# Designing a helical minibinder against a YwqK family antitoxin

The target is a toxin-antitoxin system YwqK family antitoxin from Sulfurimonas sp., or possibly one domain of it. Its site is a face built mostly of strands, with hydrophobic and charged side chains. The binder has 66 residues and two helices.

Target sequence: MNKKNIISSYPSKNIQIETYQEGDTLVTKFYYDTKNAYVKELTKEKDGTKDVKHFNVDGVLSKQEFFVDGKRHGIETRYLVSKAEKTVKSTKTYHEGKLHGECITYNALGGIIKQEFFVHGKREEKES

Starting binder: SKEELKKQIAALFARLQELQAEHKKKQAELAKSGASGDEFEEARDDFESEFRNTVSKIARLQRKLQ

Predicted structure:
Amino acid sequence: MNKKNIISSYPSKNIQIETYQEGDTLVTKFYYDTKNAYVKELTKEKDGTKDVKHFNVDGVLSKQEFFVDGKRHGIETRYLVSKAEKTVKSTKTYHEGKLHGECITYNALGGIIKQEFFVHGKREEKES
Amino acid sequence: SKEELKKQIAALFARLQELQAEHKKKQAELAKSGASGDEFEEARDDFESEFRNTVSKIARLQRKLQ
């Protein structure tokens, strides 16, 4: 029942972008240019909200981010992908397209390297 | 009308090509200026966001033709 629509293809003729509807959710898949068609980016859109997942060439989640009405919203998470474990590399918090809340960078062991706080895109100075 | 929808869809496909060209130019400009990795990433994120939004518009309009 899910009718797929091919939006574009690479010069190699491999599918680049396809979409389909799952109930009220529009699903968009952006592929790497390979015959095994690994997904590079998966977007699920419903009611003006987008949940976007990014994957590396091995199919491992590398980033997840959210949009509301076309603007970044909520928590963007980036991962340091490895064979043994998935480790959060950084988080950024957005509201209406601007940094708003905590932004944290981690080392490979999960320790905090950098921690910033933003209000409407403006970094608040942190006491040492 | 279906003819108006087809024209809008064609314009959006043309917009995708424009975005790709703009992105290539921006990448070249950043490389020449010695831009940081963060600047490259920001430019890529901006391009991907606009490209993604345009693809969503195409998909919605194509559904209306069916």
């Amino acid at each position: 029942m899910n009718k797929k629509n091919i939006i574009s293809s690479y010069p190699s003729k491999n599918i680049q972008i396809e979409t389909y509807q799952e109930g009220d959710t529009l699903v968009t898949k952006f592929y790497y240019d390979t015959k095994n068609a690994y997904v590079k980016e998966l977007t699920k859109e419903k009611d003006g909200t987008k949940d976007v997942k990014h994957f590396n060439v091995d199919g491992v989640l590398s980033k997840q981010e959210f949009f509301v009405d076309g603007k970044r919203h909520g928590i963007e998470t980036r991962y340091l992908v490895s064979k043994a474990e998935k480790t959060v590399k950084s988080t950024k918090t957005y509201h209406e397209g601007k940094l708003h809340g905590e932004c944290i960078t981690y080392n490979a062991l999960g320790g905090i390297i950098k921690q910033e706080f933003f209000v409407h895109g403006k970094r608040e100075e942190k006491e040492s | 009308s279906k003819e108006e929808l087809k024209k809008q869809i064609a314009a959006l496909f043309a917009r995708l090509q424009e975005l790709q060209a703009e992105h290539k130019k921006k990448q070249a400009e950043l490389a020449k200026s010695g831009a940081s990795g963060d600047e490259f990433e920001e430019a890529r994120d901006d391009f991907e966001s606009e490209f993604r939004n345009t693809v969503s518009k195409i998909a919605r309009l194509q559904r209306k033709l069916q």

Every structure and outcome here is computed, and none is measured. Each candidate is made from the incumbent, the best design so far, and compared with it. All swaps are in the binder.

## The second helix along the strands

Q: What follows from swapping serine 49 to asparagine and arginine 60 to lysine, both in the second helix?

A: Predicted affinity is higher, and the candidate becomes the incumbent. Ser49 only grazes the target's Phe67, whereas the longer Asn49 rests against it. Lys60 keeps the salt bridge to target Glu45 and adds contact with Leu26. Either gain in packing could be responsible.

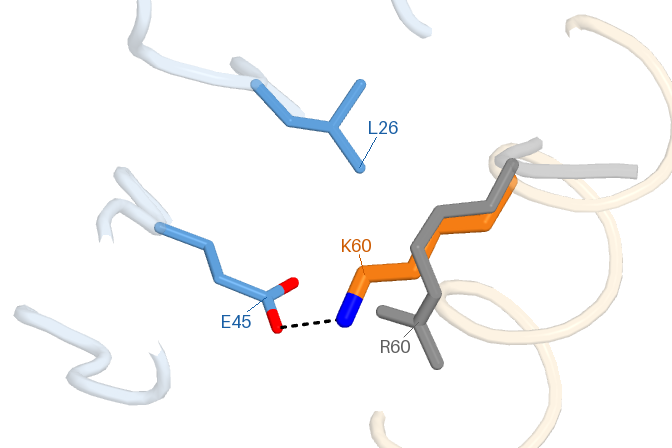
Arginine 60 to lysine beside target Leu26 and Glu45, with the old side chain gray, the new one orange and target residues blue. Dashes in these pictures mark polar contacts in a single prediction; a bond that most other predictions lack is treated as absent in the text.

Q: What about phenylalanine 51 to glutamine?

A: This swap is predicted to strengthen binding and is carried forward. Phe51 lies against the target's Ile17 and Phe30; Gln51 keeps the Phe30 contact, and binder Val55 now reaches target Ile7. The slimmer side chain may let the helix settle more comfortably.

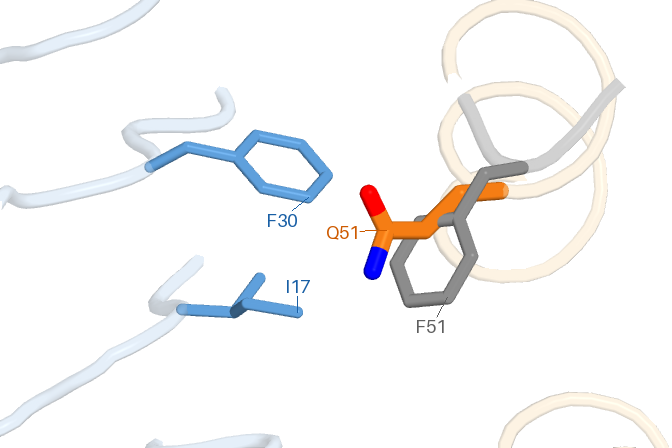
Phenylalanine 51 to glutamine, with target Ile17 and Phe30.

Q: How does arginine 52 to isoleucine fare alongside serine 56 to leucine?

A: The pair is predicted to impair binding severely and is dropped. In the incumbent, Arg52 forms a salt bridge with target Glu41 and lies along Thr43, Lys50 and Val52, while Ser56 hydrogen-bonds to target Glu45. Hydrocarbon side chains can supply neither polar bond, and the candidate cannot be placed reliably on the target.

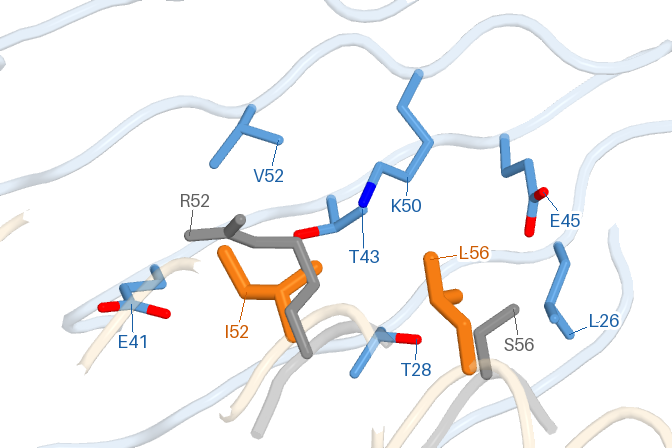
Arginine 52 to isoleucine and serine 56 to leucine, near target Glu41, Thr43 and Glu45.

## The hydrophobic patch and its polar neighbours

Q: Does phenylalanine 13 to methionine, in the first helix, make a difference?

A: Predicted affinity is about the same, so the incumbent stays. Both side chains touch the target's Ile7, suggesting that a flexible hydrophobic chain serves as well as a ring.

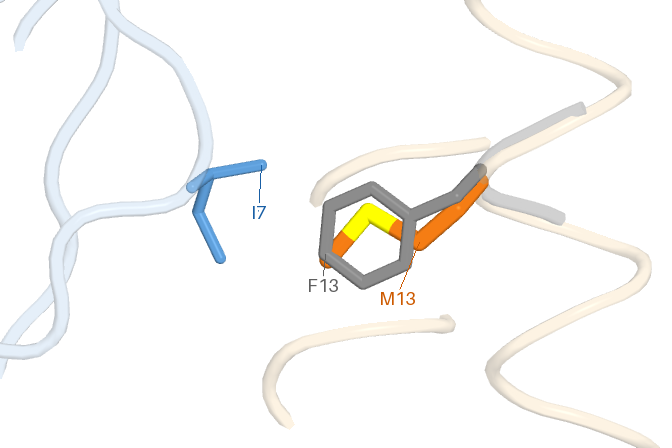
Phenylalanine 13 to methionine, with target Ile7.

Q: What comes of phenylalanine 13 to serine, serine 56 to proline, glutamine 62 to leucine and arginine 63 to lysine?

A: The candidate is far inferior by the score and is set aside. Ser13 loses the target's Ile7, and Lys63 loses its Gln21. Pro56 touches target Leu26, but the bonds from binder positions 56 and 60 to Glu45 both vanish. Proline may also distort the helix. New contacts, including Leu62 against target Asn5, do not compensate.

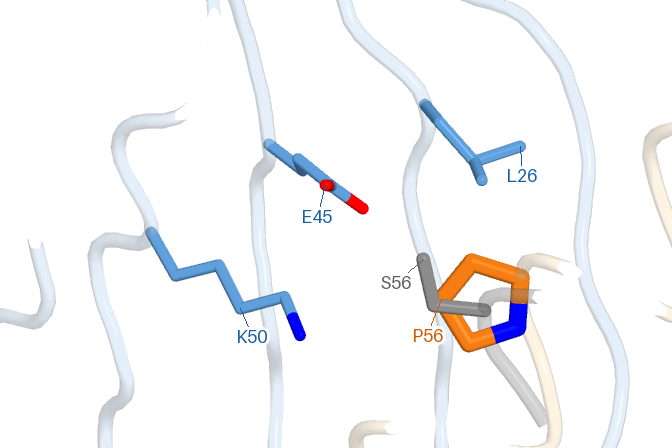
Serine 56 to proline, with target Leu26, Glu45 and Lys50.

Q: And aspartate 45 to asparagine, earlier in the second helix?

A: Predicted binding is essentially unchanged, and the swap is not kept. Asp45 forms salt bridges with the target's Lys63 and Arg78, while neutral Asn45 merely brushes Lys63 and Arg72. Those bridges apparently add little, perhaps because water competes for the charges.

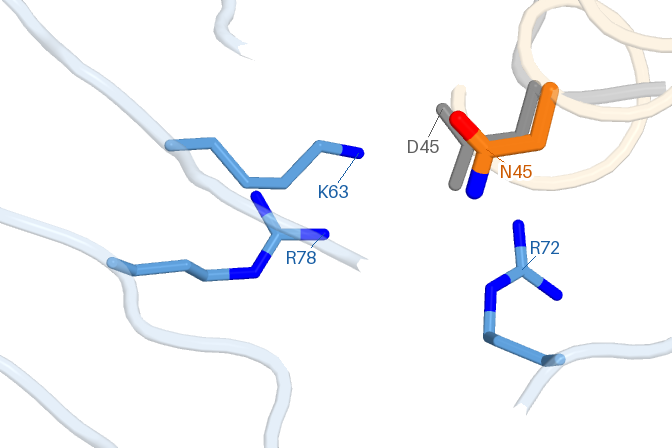
Aspartate 45 to asparagine, with target Lys63, Arg72 and Arg78.

Q: What happens with serine 56 to alanine and, at the binder's tip, glutamine 66 to glutamate?

A: Together they are predicted to weaken binding, and the incumbent stands. Alanine lacks the hydroxyl that bonds to target Glu45. Position 66 has no lasting contact in either form, so the lost hydrogen bond is the likelier cause.

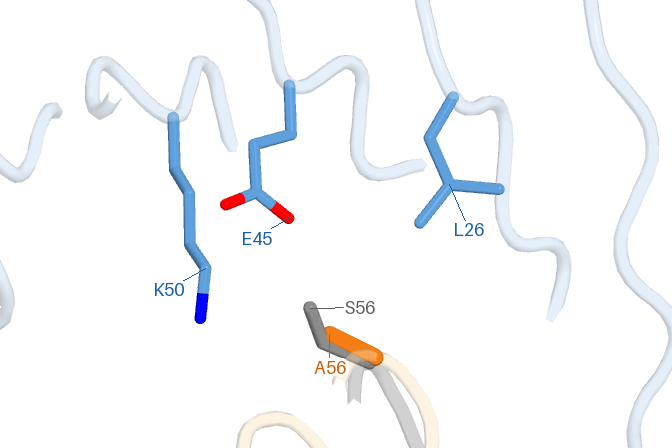
Serine 56 to alanine, with target Leu26, Glu45 and Lys50.

## The charged side of the site

Q: How do leucine 16 to phenylalanine, arginine 44 to alanine, glutamate 48 to glycine and arginine 52 to glutamate fare?

A: Predicted affinity is much lower, and the candidate is discarded. No dependable bound arrangement emerges, so explanations are tentative. Glu52 would put a negative charge where Arg52 pairs with target Glu41, and glycine tends to loosen a helix. Either could outweigh removing the like charges that binder Arg44 and Glu48 hold near target Lys40 and Glu41, respectively.

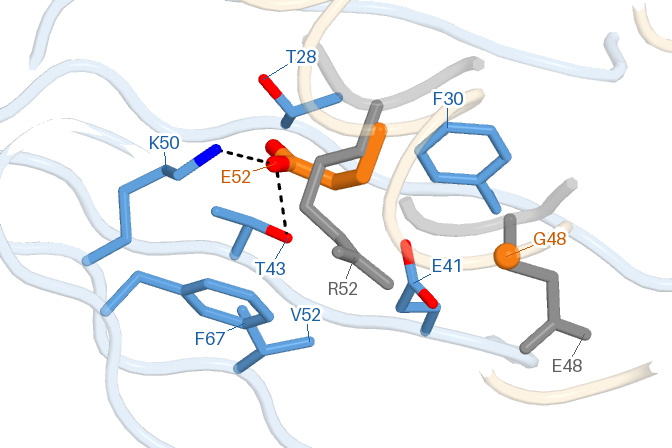
Arginine 52 to glutamate and glutamate 48 to glycine, near target Phe30, Glu41 and Thr43.

Q: What does glutamate 48 to serine do alone?

A: The candidate is level with the incumbent by the score and does not replace it. Ser48 turns an apparent repulsion from target Glu41 into a hydrogen bond. That looks favorable, so the contacts do not explain the unchanged result.

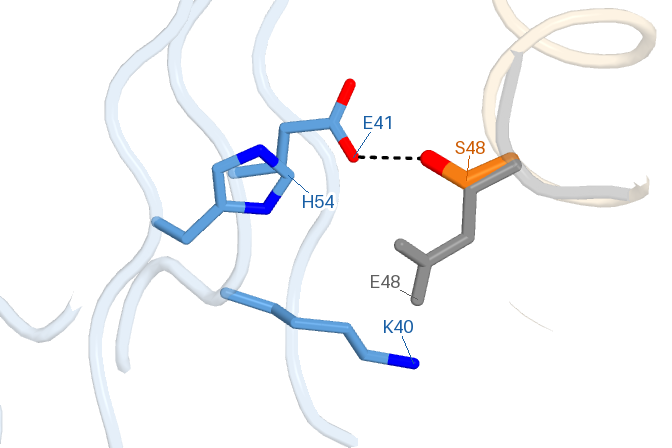
Glutamate 48 to serine, with target Lys40, Glu41 and His54.

Q: What about lysine 25 to alanine, glutamate 41 to arginine, asparagine 49 to alanine and lysine 60 to arginine?

A: These swaps are predicted to impair binding and are left behind. The binder's Glu41 pairs with target Arg78, whereas Arg41 confronts it with a like charge. Ala49 also loses the target's Phe67. Arg60 still bridges to target Glu45 and position 25 makes no stable contact, so suspicion falls mainly on positions 41 and 49.

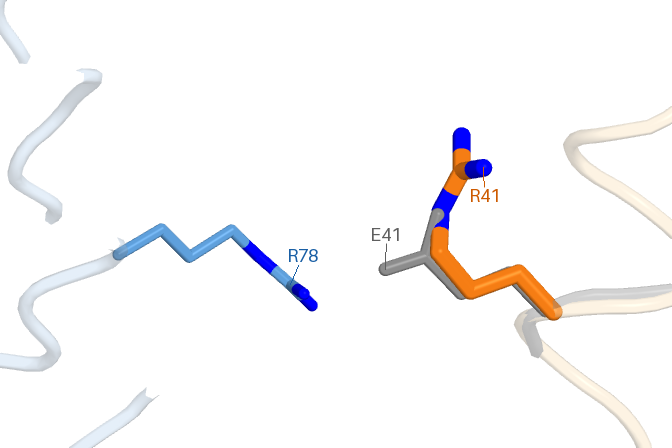
Glutamate 41 to arginine, with target Arg78.

## The middle and end of the second helix

Q: What results from glutamate 41 to glutamine, asparagine 49 to leucine, glutamine 51 to tryptophan and serine 56 to leucine?

A: The candidate is greatly inferior by the score and is not adopted. Its position on the target is uncertain. Gln41 cannot form the salt bridge to target Arg78, nor Leu56 the hydrogen bond to Glu45. Tryptophan may also crowd the target's Phe30, consistent with glutamine outperforming phenylalanine at position 51.

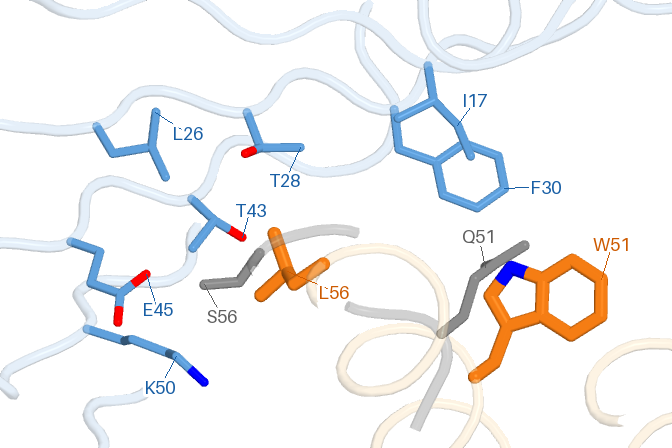
Serine 56 to leucine and glutamine 51 to tryptophan, near target Ile17, Phe30 and Glu45.

Q: How about arginine 63 to glutamine with glutamine 66 to alanine?

A: Predicted affinity holds roughly steady, and the incumbent remains. Arg63 leans on the target's Gln21, and Gln63 hydrogen-bonds to it instead, so a positive charge seems optional here. Position 66 still has no persistent partner.

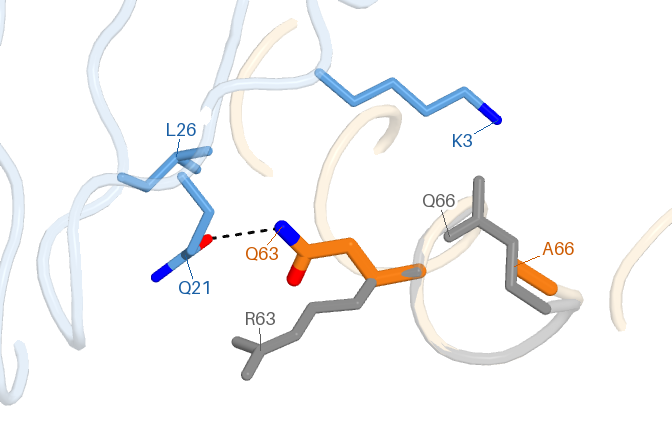
Arginine 63 to glutamine and glutamine 66 to alanine, with target Lys3, Gln21 and Leu26.

Q: What is the effect of arginine 44 to asparagine, aspartate 45 to histidine, glutamate 48 to tyrosine and alanine 59 to isoleucine?

A: The set is predicted to weaken binding and is dropped. His45 gains contacts with the target's Phe67 and Arg72, and Tyr48 with its Phe30 and Lys40. Ile59 touches target Thr19 and Leu26 just as alanine does, but binder Lys60 loses Glu45 and Arg63 loses its packing against Gln21. The added bulk may lift this end of the helix.

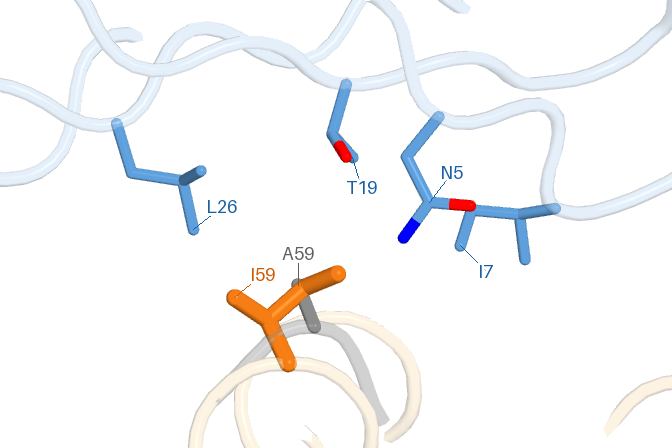
Alanine 59 to isoleucine, with target Asn5, Ile7, Thr19 and Leu26.

Q: What follows from leucine 16 to isoleucine, serine 56 to arginine, glutamine 62 to lysine and glutamine 66 to asparagine?

A: Predicted affinity is far lower, so the incumbent stays. The model finds no trustworthy placement. Of the four original residues, only Ser56 makes a firm contact, with target Glu45. Arginine could in principle pair with that glutamate, but may be too large and too near target Lys50.

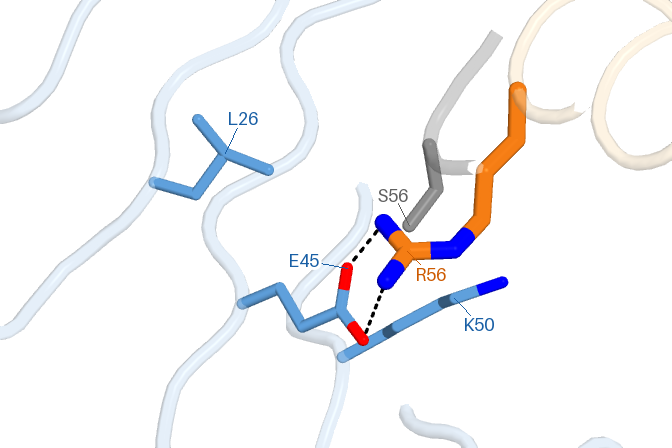
Serine 56 to arginine, with target Leu26, Glu45 and Lys50.

## Around the target's Glu41 and Arg72

Q: How does glutamate 48 to glutamine fare with arginine 52 to valine?

A: This pair is predicted to weaken binding sharply and is not kept. Binder Val52 touches target Phe30 but gives up arginine's salt bridge to Glu41 and its packing along the neighbouring strands. Gln48 only skims target Glu41 and His54. Since position 48 tolerates serine, losing arginine is the more probable cause.

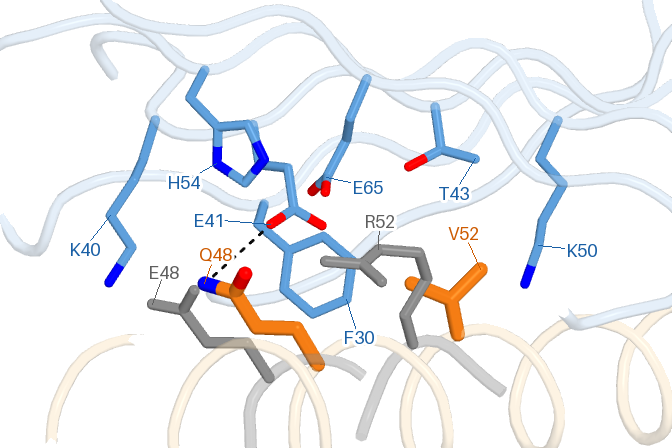
Arginine 52 to valine and glutamate 48 to glutamine, near target Phe30, Glu41 and His54.

Q: What comes of phenylalanine 13 to methionine, arginine 44 to threonine, aspartate 45 to glutamine and asparagine 53 to aspartate?

A: The combination is predicted to improve binding and becomes the incumbent. Thr44 removes a positive charge near target Lys40, and Gln45 trades salt bridges for a hydrogen bond to target Arg72. Asp53 loses asparagine's hydrogen bond to target Lys50. Met13 stays against target Ile7, while binder Leu16, Val55 and Ile58 gain packing with Ile17, Phe30 and Ile7, respectively. Closer hydrophobic contact may explain the gain, but no single swap can be credited.

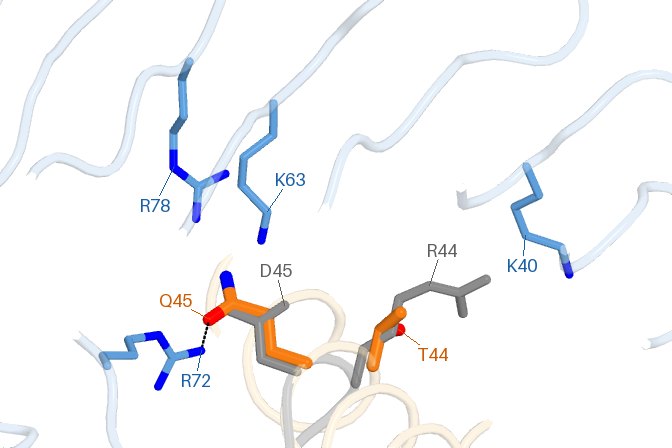
Aspartate 45 to glutamine and arginine 44 to threonine, with target Lys40, Lys63, Arg72 and Arg78.

Q: What about glutamine 45 to arginine, glutamate 48 to glutamine, arginine 52 to leucine and isoleucine 58 to valine?

A: The candidate is much inferior by the score and is discarded. Arg45 brings positive charge near the target's Arg72 and Arg78. Leu52 lies against target Phe30, Thr43 and Lys50 but cannot bridge to Glu41. The shorter Val58 scarcely reaches target Ile7, and the recently gained packing of binder Leu16 and Val55 disappears.

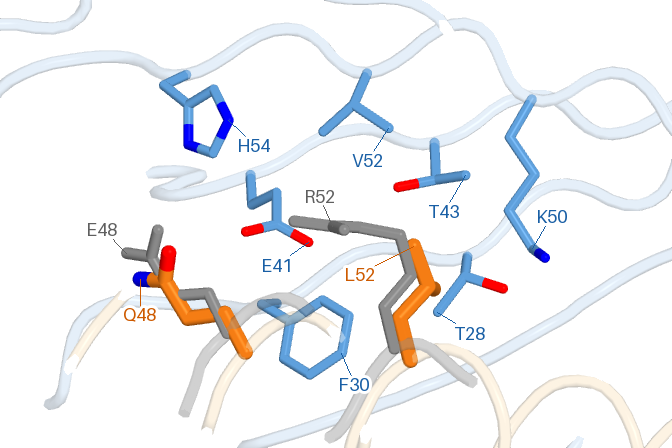
Arginine 52 to leucine and glutamate 48 to glutamine, near target Phe30, Glu41 and Thr43.

## The interface as a whole

The best design carries Met13, Thr44, Gln45, Asn49, Gln51, Asp53 and Lys60. It has a confidently modelled interface and is predicted to bind far better than the start.

Final binder: SKEELKKQIAALMARLQELQAEHKKKQAELAKSGASGDEFEEATQDFENEQRDTVSKIAKLQRKLQ

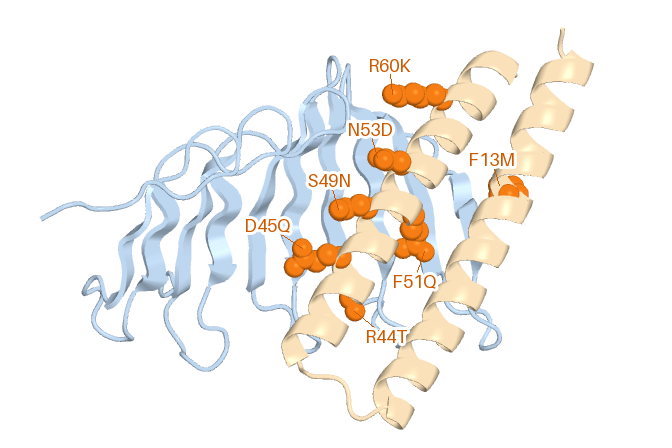
The final complex, with the target pale blue, the binder pale orange and side chains that differ from the start as orange spheres.

The predictions favor two polar anchors on the binder: Arg52, reaching across the strands to target Glu41, and small Ser56, hydrogen-bonding to target Glu45. Every candidate replacing either fares worse, although each also carries other swaps. In support, binder Lys60 pairs with target Glu45, Glu41 pairs with Arg78, and Asn49 rests on Phe67.

The target's Ile7, Ile17 and Phe30 are best covered by the binder's hydrophobic Met13, Leu16, Val55 and Ile58, with glutamine preferred to an aromatic ring at 51. Small Ala59 suits the spot over target Thr19 and Leu26. Binder positions 45, 48 and 63 accept neutral polar side chains.

The predictions argue against positive charges facing the target's Arg72 and Arg78, bulk or proline at binder position 56, and trading either polar anchor for hydrophobic contact.